# Side-chain swaps in an antibody Fv against a DUF7674 protein

The starting design was an antibody Fv modelled against a DUF7674 domain-containing protein from Pseudomonadota, where it lay across a mostly helical surface.

Target: MSTNHQDDLLAELVKIFPEFRAVWEEENEDEEFRSSSLHSVYMSFLPFVAVAHPTQKQWQLLADHLSEAVASGADRENAADTCFLEHLHQVRLNKILRPLLSKAALAYVRV

Starting design: VH: EVQLVQSGAEVKKPGSSVKVSCKASGYTFTDHNMHWVRQAPGQGLEWIGYIDPYTGKTKYAQKFQGRVTLTSDKSTSTAYMELSSLRSEDTAVYYCAREKQPFYVFDVWGQGTTVTVSS VL: DIQMTQSPSSLSASVGDRVTITCRASEHIFYRLSWYQQKPGKVPKLLIYNLNIPQEGVPSRFSGSGSGTDFTLTISSLQPEDVATYYCQHARKYRSTFGQGTRLEIK

Co-folded model of the target and the binder:
């Protein structure tokens, strides 16, 4: 049982992409504008991953993470959908990720 | 179609204030921050600040702190910029611009409002 | 404050030329660098965001690249309609900074 859902999500993504930690810390350095939501983690992560040049292993791990988040339901599913999956087309990642996602997660990916 | 339509040109005296409106249509007004950018004649783009129309929170560039006030009206989908203590160097075209989330860039711009400050 | 410095301030090139415009940040800014085009008498238009993603409707001859502090806008084959001033932008969650602009003309 986690008492800080944002920290858990951040740790999961940093495990796949260690360089994301520095980006997250820079973007959240202003305490006045800091958010504790799961959505804010994905909002920072999406633009980062678009320029990160992931390896094939990182793509598969990310797809597995997203598919598991959707399967978990509730807040995890809502954040993964609204702040990541439905925006994939904006960063041209929909083609790469679609074949790796579960059916449930794929349903959120827009054209 | 997403549009930002601004109020008309203004001629003002030094020391006075101006309030420019920016009416949004074609999208959910409270889902996007609204930025203000100005351009003096023959000069580049200068960021003034933004408002989050959902929360009312604002952030201003240091240069404008104390002279600018950004507000919005959810019921009319309209953002406002008020600049006080006008000087001749405030003569510029003032733009409103919609933020593209989560990239913080400006994907839709108003047509601009010319503000001329002269005695 | 992070400053964005563009080079050159202005340039002339012929139709069909490859054109490059550079933008340098005063400190490391990762990848949050974007480009705008402003044609004479028109409002600014977003061209490239998040380093290298073209906005919808932007011709394929426009591309962005770079990292850290040094960034480039490239026009692979200059067209007459590309006469404009180009601005780079560092966009953050709570602040935006524009470069001073690069004026591009056809000779």
């Amino acid at each position: 049982m986690s008492t800080n859902h944002q920290d858990d999500l951040l740790a999961e993504l940093v495990k796949i992409f260690p360089e994301f930690r520095a980006v997250w810390e820079e973007e959240n350095e202003d305490e006045e504008f800091r958010s504790s939501s799961l959505h804010s983690v994905y909002m920072s992560f999406l633009p980062f991953v678009a320029v990160a040049h992931p390896t094939q292993k990182q793509w598969q791990l990310l797809a597995d993470h997203l598919s598991e988040a959707v399967a978990s339901g509730a807040d995890r599913e809502n954040a993964a959908d609204t702040c990541f999956l439905e925006h994939l087309h904006q960063v041209r990642l929909n083609k790469i990720l679609r074949p790796l996602l579960s059916k449930a997660a794929l349903a959120y990916v827009r054209v | 179609e997403v549009q930002l339509v601004q109020s008309g040109a203004e001629v003002k005296k030094p020391g006075s204030s101006v309030k420019v409106s920016c009416k949004a249509s074609g999208y959910t007004f409270t889902d996007h921050n609204m930025h203000w950018v100005r351009q003096a004649p023959g000069q580049g783009l200068e960021w003034i600040g933004y408002i989050d129309p959902y929360t009312g929170k604002t952030k201003y560039a240091q240069k404008f702190q104390g002279r600018v006030t950004l507000t919005s009206d959810k019921s009319t989908s309209t953002a406002y910029m008020e600049l006080s203590s006008l000087r001749s160097e405030d003569t510029a075209v003032y733009y409103c611009a919609r933020e593209k989330q989560p990239f913080y860039v400006f994907d839709v711009w108003g047509q601009g409002t010319t503000v001329t400050v002269s005695s | 404050d992070i400053q964005m410095t563009q080079s050159p301030s202005s340039l002339s090139a012929s139709v069909g030329d490859r054109v490059t415009i550079t933008c340098r940040a005063s400190e490391h800014i990762f990848y949050r660098l974007s480009w705008y085009q402003q044609k004479p008498g028109k409002v600014p238009k977003l061209l490239i965001y998040n380093l290298n993603i073209p906005q919808e409707g932007v011709p394929s001859r426009f591309s962005g690249s770079g990292s850290g502090t040094d960034f480039t806008l490239t026009i692979s084959s200059l067209q007459p309609e590309d006469v404009a001033t180009y601005y780079c932008q560092h966009a953050r969650k709570y602040r935006s900074t524009f470069g001073q602009g690069t004026r591009l003309e056809i000779k």

Residues are numbered sequentially along each chain, not by an antibody scheme. Heavy-chain CDR-H3 and light-chain CDR-L1 and CDR-L2 surrounded target P47 and covered nearby nonpolar residues, including V23, M43, F48, V51 and V91. Light-chain R32, light-chain R92 and heavy-chain K59 formed salt bridges with target E27, E29 and D30, respectively.

All structures and effects on binding here are a prediction model's plausible guesses, and none was measured. Each mutant was made from, and compared with, the best design so far, called the template.

1. Light-chain Y31F was predicted to strengthen binding and became the template. In CDR-L1, the tyrosine had rested against target V23, P47, F48 and V51 and hydrogen-bonded to the F48 backbone. Phenylalanine gave up that bond but kept the other contacts, suggesting that this nonpolar patch suited a ring with no hydroxyl to bury.

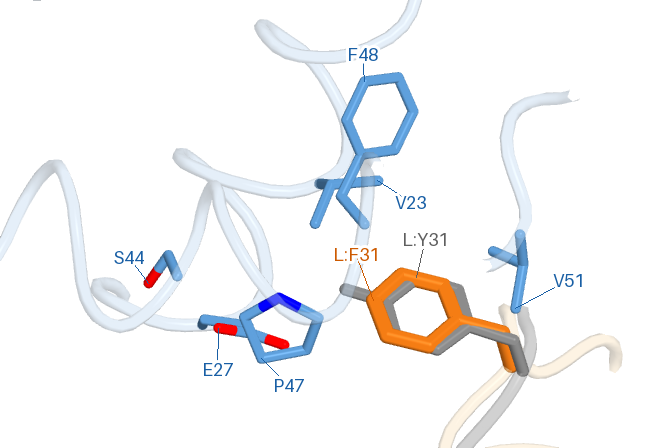
Light-chain Y31F, with the old side chain gray, the new one orange, and target residues including V23, P47, F48 and V51 blue. Dashes in these pictures mark polar contacts in a single prediction; the text counts only contacts that most of the models share.

2. Light-chain R32K left predicted binding about the same and was not kept. The CDR-L1 arginine had lain against target E27 and P47. Lysine lost that packing but preserved the E27 salt bridge and added one to E26, so either positive side chain seemed to serve beside these acids.

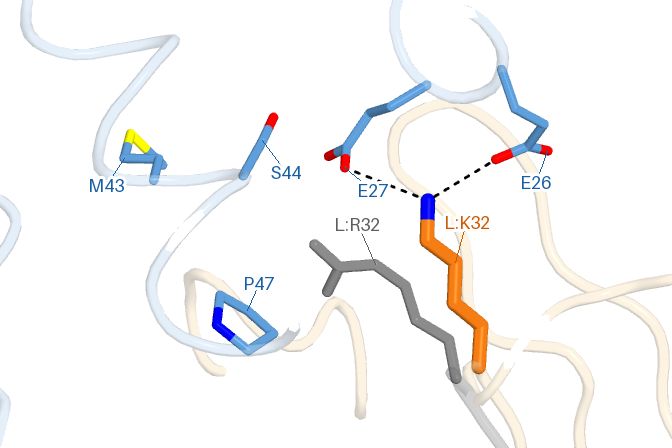
Light-chain R32K beside target E26, E27 and P47.

3. Light-chain Y94H performed on a par with the template in silico and did not replace it. Histidine at this CDR-L3 position stayed against target F33 but no longer reached D30, a contact that apparently mattered little.

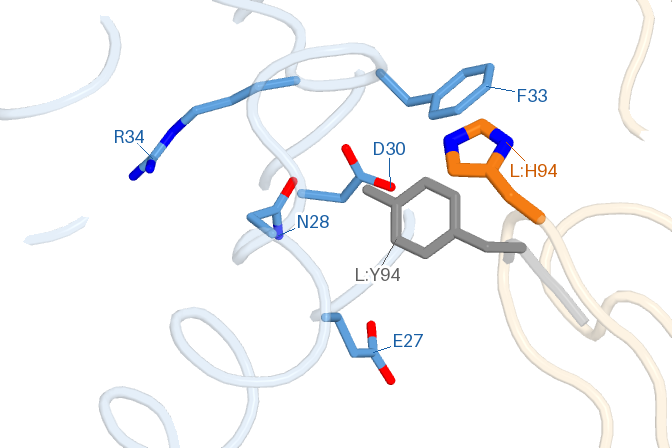
Light-chain Y94H with target D30 and F33.

4. Heavy-chain P102A with light-chain F30T/F31Y was computed to be unfavorable and was dropped. The CDR-H3 alanine still met target M43 and P47. In CDR-L1, threonine only grazed target E26, where phenylalanine had covered A22, V23 and E26, and the restored tyrosine regained its F48 backbone bond but missed V23. Light-chain R92 also lost a salt bridge to target E26. Removing a ring and reversing the first swap were both plausible costs, but their shares could not be separated.

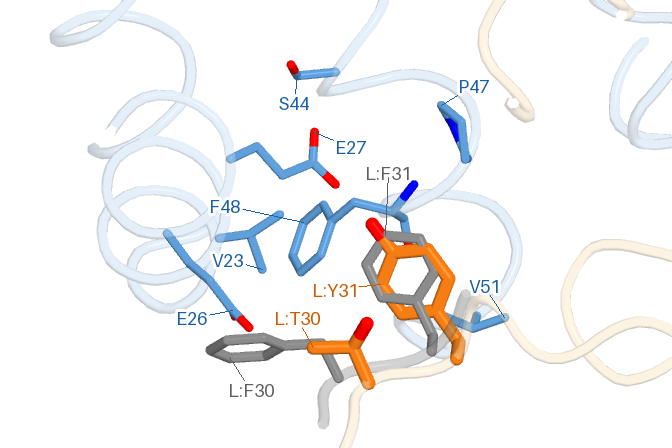
Light-chain F30T/F31Y with target V23, E26, P47, F48 and V51.

5. Light-chain K93T was far less likely to bind, by the model, and was discarded. The CDR-L3 lysine had hydrogen-bonded to target N28. Threonine may have been too short to do so, but the mutant could not be placed reliably on the target, and the old contact hardly explained so large an effect.

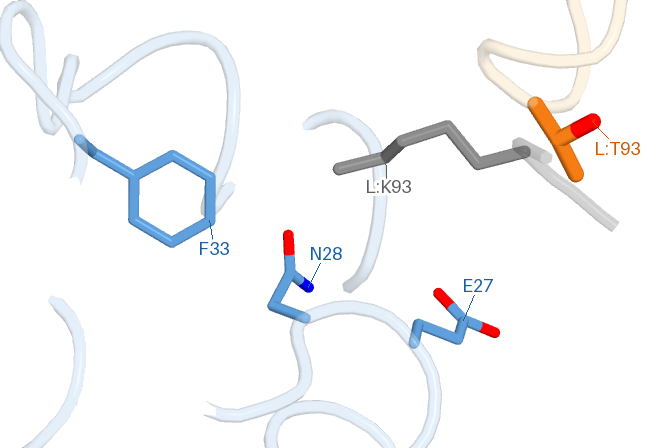
Light-chain K93T near target E27, N28 and F33.

6. Light-chain R32H/Y49N/P54D was predicted to weaken binding greatly, so the template stood. The arginine had paired with target E27, the framework tyrosine had bonded to the backbone of target Q90, and the CDR-L2 proline had leaned on target R92. No dependable arrangement emerged for the mutant. A mostly neutral histidine would be expected to forfeit the salt bridge, though no one swap could be blamed.

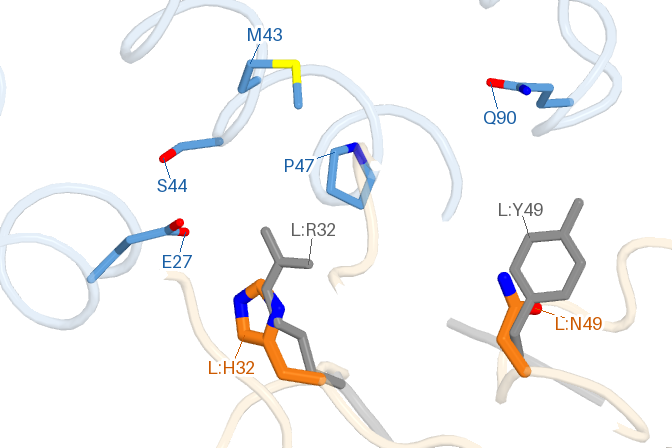
Light-chain R32H/Y49N with target E27, P47 and Q90.

7. Light-chain I53V made no clear difference in silico and was not adopted. The shorter CDR-L2 side chain lost contact with target V91 and only brushed Q90, which suggested that the extra reach of isoleucine was dispensable.

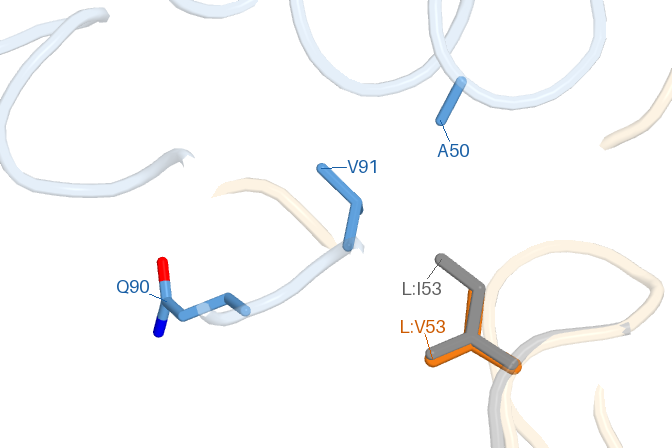
Light-chain I53V beside target A50, Q90 and V91.

8. Heavy-chain F103L with light-chain F31P/P54S underperformed by a wide margin in silico and was dropped. In CDR-H3, leucine retained target P47 but lost Q90 and V91. The new proline withdrew from target V23, P47 and F48 and scarcely reached V51, while the serine replaced packing against target R92 with a backbone hydrogen bond. Taking both aromatic rings off the nonpolar surface was the likeliest cause.

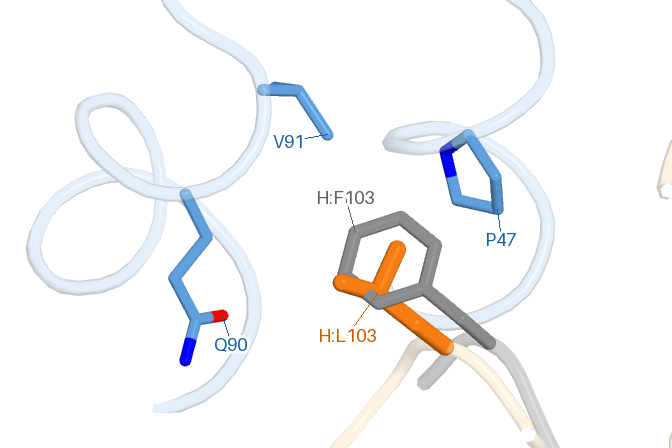
Heavy-chain F103L with target P47, Q90 and V91.

9. Heavy-chain P102T was predicted to weaken binding and was not kept. Threonine touched target M43 and P47 just as proline had, so the contacts did not explain the result. Its hydroxyl may have been poorly suited to these nonpolar neighbors.

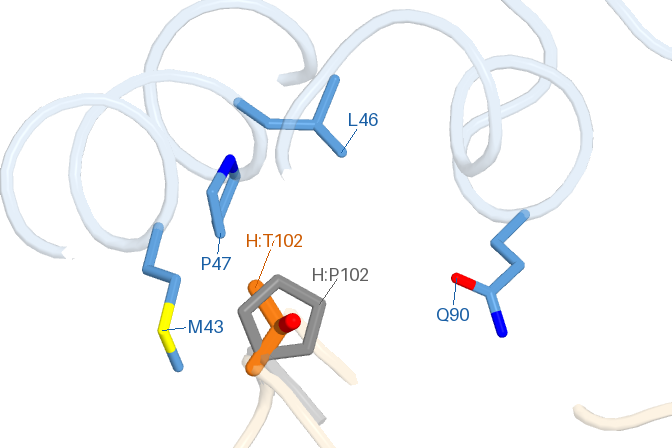
Heavy-chain P102T beside target M43, L46 and P47.

10. Heavy-chain Y50F with light-chain F30A/P54H was less likely to bind, by the model, and the template stayed. The CDR-H2 phenylalanine sat more closely against target F33 than tyrosine had. However, the alanine surrendered target A22, V23 and E26, and the histidine lost target R92. As in mutant 4, shrinking light-chain F30 coincided with loss of the salt bridge from light-chain R92 to target E26, though again other swaps were present.

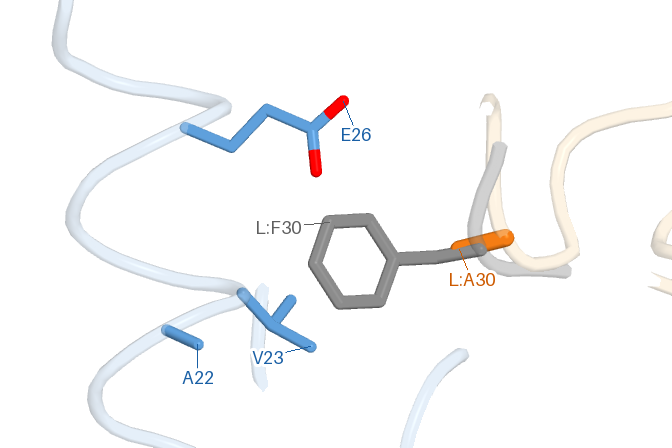
Light-chain F30A with target A22, V23 and E26.

11. Light-chain F31I was computed to be unfavorable and was set aside. Isoleucine maintained contact with target P47, F48 and V51 but fell short of V23. Nonpolar character alone seemed insufficient, probably because spanning this patch took the breadth of a ring.

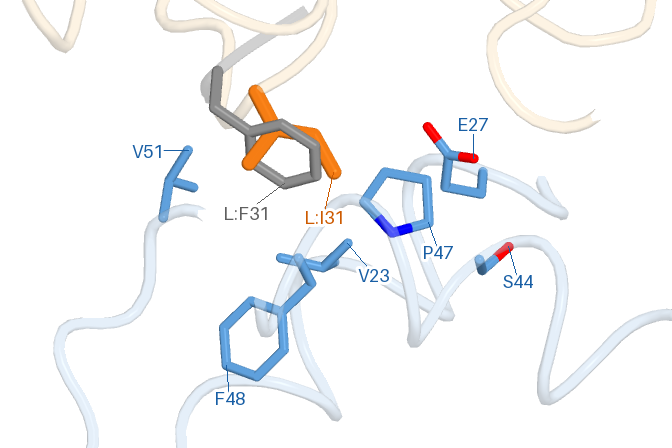
Light-chain F31I among target V23, P47, F48 and V51.

12. Light-chain N50Y was predicted to weaken binding sharply and was discarded. The CDR-L2 asparagine had nestled against target P47 and hydrogen-bonded to its backbone. The model found no convincing placement for the mutant, so it could only be inferred that the bulky tyrosine broke this bond and crowded a tight site.

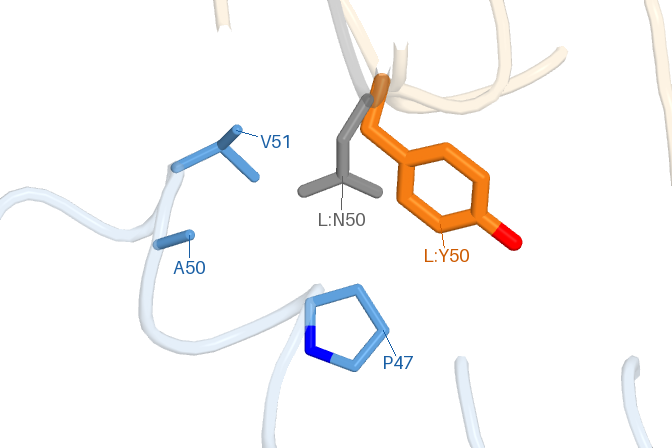
Light-chain N50Y near target P47, A50 and V51.

13. Heavy-chain K100D/V105S with light-chain F31P was computed to be highly unfavorable and was dropped. The CDR-H3 swaps changed little directly: position 100 still skimmed target Q90, and position 105 still had no lasting contact. The proline held only target V51, and neighboring light-chain F30 lost target A22 and E26. Proline may have distorted CDR-L1 as well as removing the ring, although the heavy-chain swaps, one a charge reversal, could have contributed.

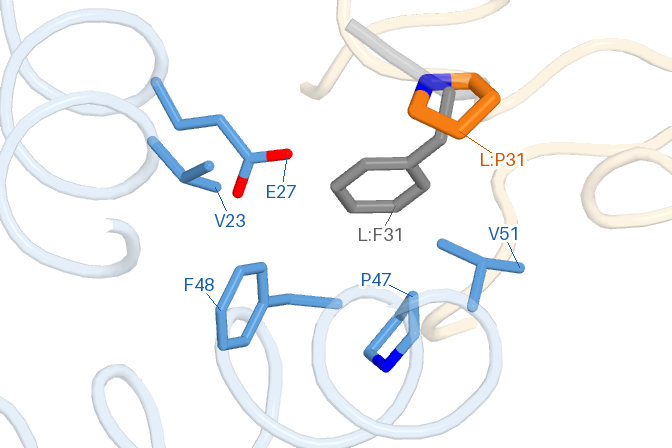
Light-chain F31P with target V23, P47, F48 and V51.

14. Heavy-chain P102I outperformed the template in silico and replaced it. Isoleucine kept target M43 and P47 and extended to C83 and H87. Light-chain R32 gained a hydrogen bond to the target M43 backbone, while light-chain R92 lost its bridge to target E26. A larger nonpolar side chain appeared to fill space that proline, alanine and threonine had left open.

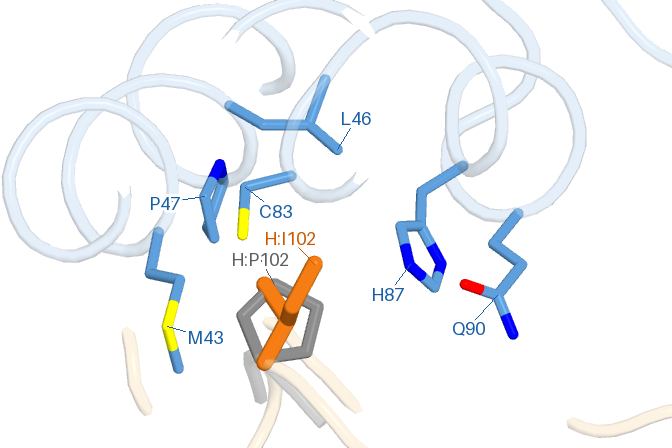
Heavy-chain P102I among target M43, P47, C83 and H87.

15. Light-chain R32I/I53A/Y94R was much less likely to bind, by the model, and was not kept. Isoleucine at position 32 lost the salt bridge to target E27, the M43 backbone bond and the P47 contact. Alanine lost target V91, and the new arginine retained target F33 but not D30. A new bridge from light-chain K93 to target E29 did not compensate. Milder swaps at each position had been tolerated, so the lost charge pairing and packing were likely costs, though neither was isolated.

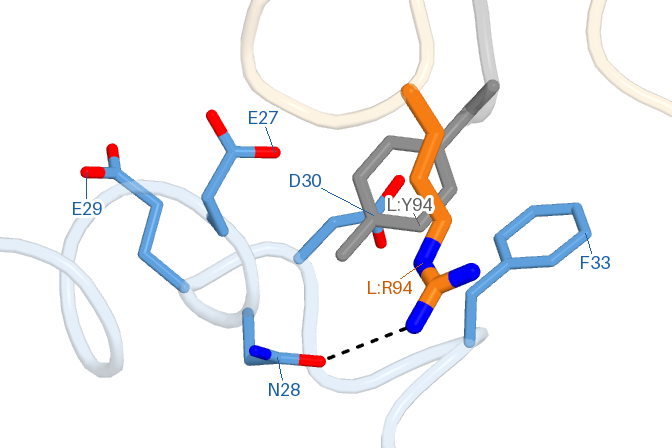
Light-chain Y94R near target E29, D30 and F33.

16. Heavy-chain Y50W/Q101P with light-chain I29L was computed to be favorable and became the template. The heavy-chain swaps removed only glancing contacts with target F33 and H87, and the CDR-L1 leucine just reached target E26. Elsewhere, heavy-chain Y104 settled against target M43, and light-chain R95 replaced heavy-chain K59 as the salt-bridge partner of target D30. Heavy-chain K57 lost a bond to the target E32 backbone. The benefit was probably indirect, perhaps through loop shape, and could not be assigned to one swap.

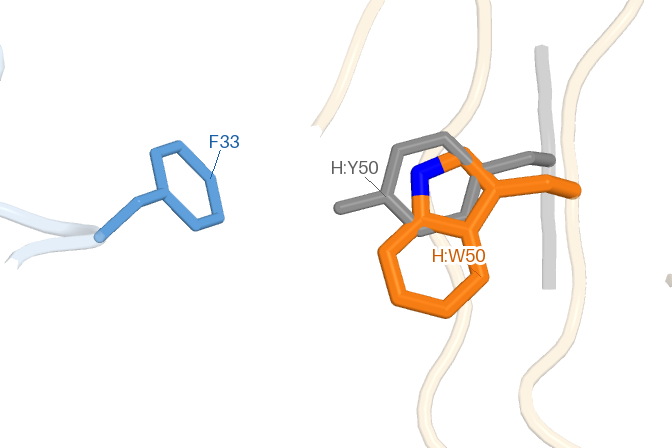
Heavy-chain Y50W beside target F33.

17. Heavy-chain Y104V with light-chain Y49L/I53V underperformed in silico and was dropped. The CDR-H3 valine lost target M43, and leucine could not reproduce the tyrosine's hydrogen bond to the target Q90 backbone. Light-chain V53 still met target V91. Since I53V alone had been neutral on an earlier template, the tyrosine losses were the likelier causes, and new hydrogen bonds elsewhere did not offset them.

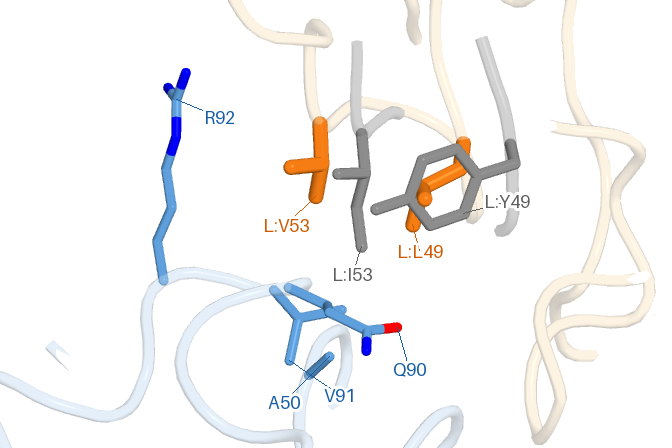
Light-chain Y49L/I53V with target Q90, V91 and R92.

18. Heavy-chain W50Y left predicted binding essentially unchanged, and the template kept its tryptophan. Neither ring engaged the target consistently, and the salt bridge from light-chain R95 to target D30 disappeared at no evident cost. This reversal suggested that the gain in mutant 16 owed more to heavy-chain Q101P, light-chain I29L or both.

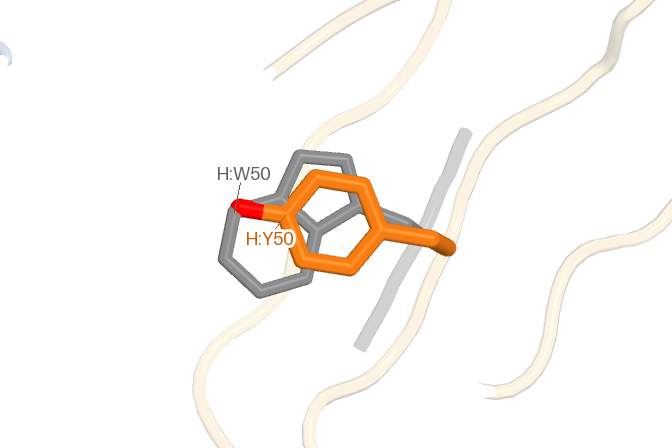
Heavy-chain W50Y, with no target residue near enough to be drawn.

The best design overall was mutant 16, which carried heavy-chain Y50W/Q101P/P102I and light-chain I29L/Y31F. By the model, it was far more likely to bind than the starting design, and its interface was predicted with confidence.

Final design: VH: EVQLVQSGAEVKKPGSSVKVSCKASGYTFTDHNMHWVRQAPGQGLEWIGWIDPYTGKTKYAQKFQGRVTLTSDKSTSTAYMELSSLRSEDTAVYYCAREKPIFYVFDVWGQGTTVTVSS VL: DIQMTQSPSSLSASVGDRVTITCRASEHLFFRLSWYQQKPGKVPKLLIYNLNIPQEGVPSRFSGSGSGTDFTLTISSLQPEDVATYYCQHARKYRSTFGQGTRLEIK

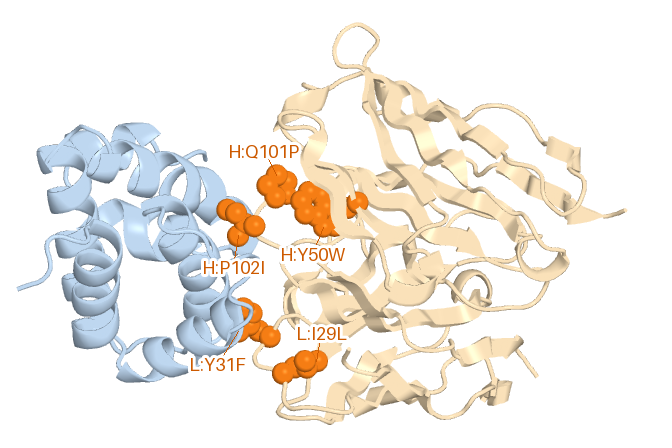
The whole final complex, with the target pale blue, the binder pale orange, and side chains that differ from the start as orange spheres.

Against this target, the predictions favored close nonpolar cover around target P47. The clearest preferences were phenylalanine at light-chain 31, spanning target V23, P47, F48 and V51, and isoleucine at heavy-chain 102, reaching target C83 and H87. Aromatic rings at light-chain 30 and 49 and heavy-chain 103 and 104 also appeared useful, as did heavy-chain P101 together with light-chain L29, but that evidence came only from combined swaps.

Among polar residues, the predictions favored a compact asparagine at light-chain 50 against the target P47 backbone, a positive charge at light-chain 32 facing target E27, and lysine over threonine at light-chain 93. Light-chain 53 and 94 and heavy-chain 50 tolerated conservative changes. The swaps to avoid, by the model, were those that put proline, isoleucine or a hydroxyl at light-chain 31, a small polar residue at heavy-chain 102 or a bulky ring at light-chain 50, along with combinations that stripped away the interface's aromatic rings or the charge at light-chain 32.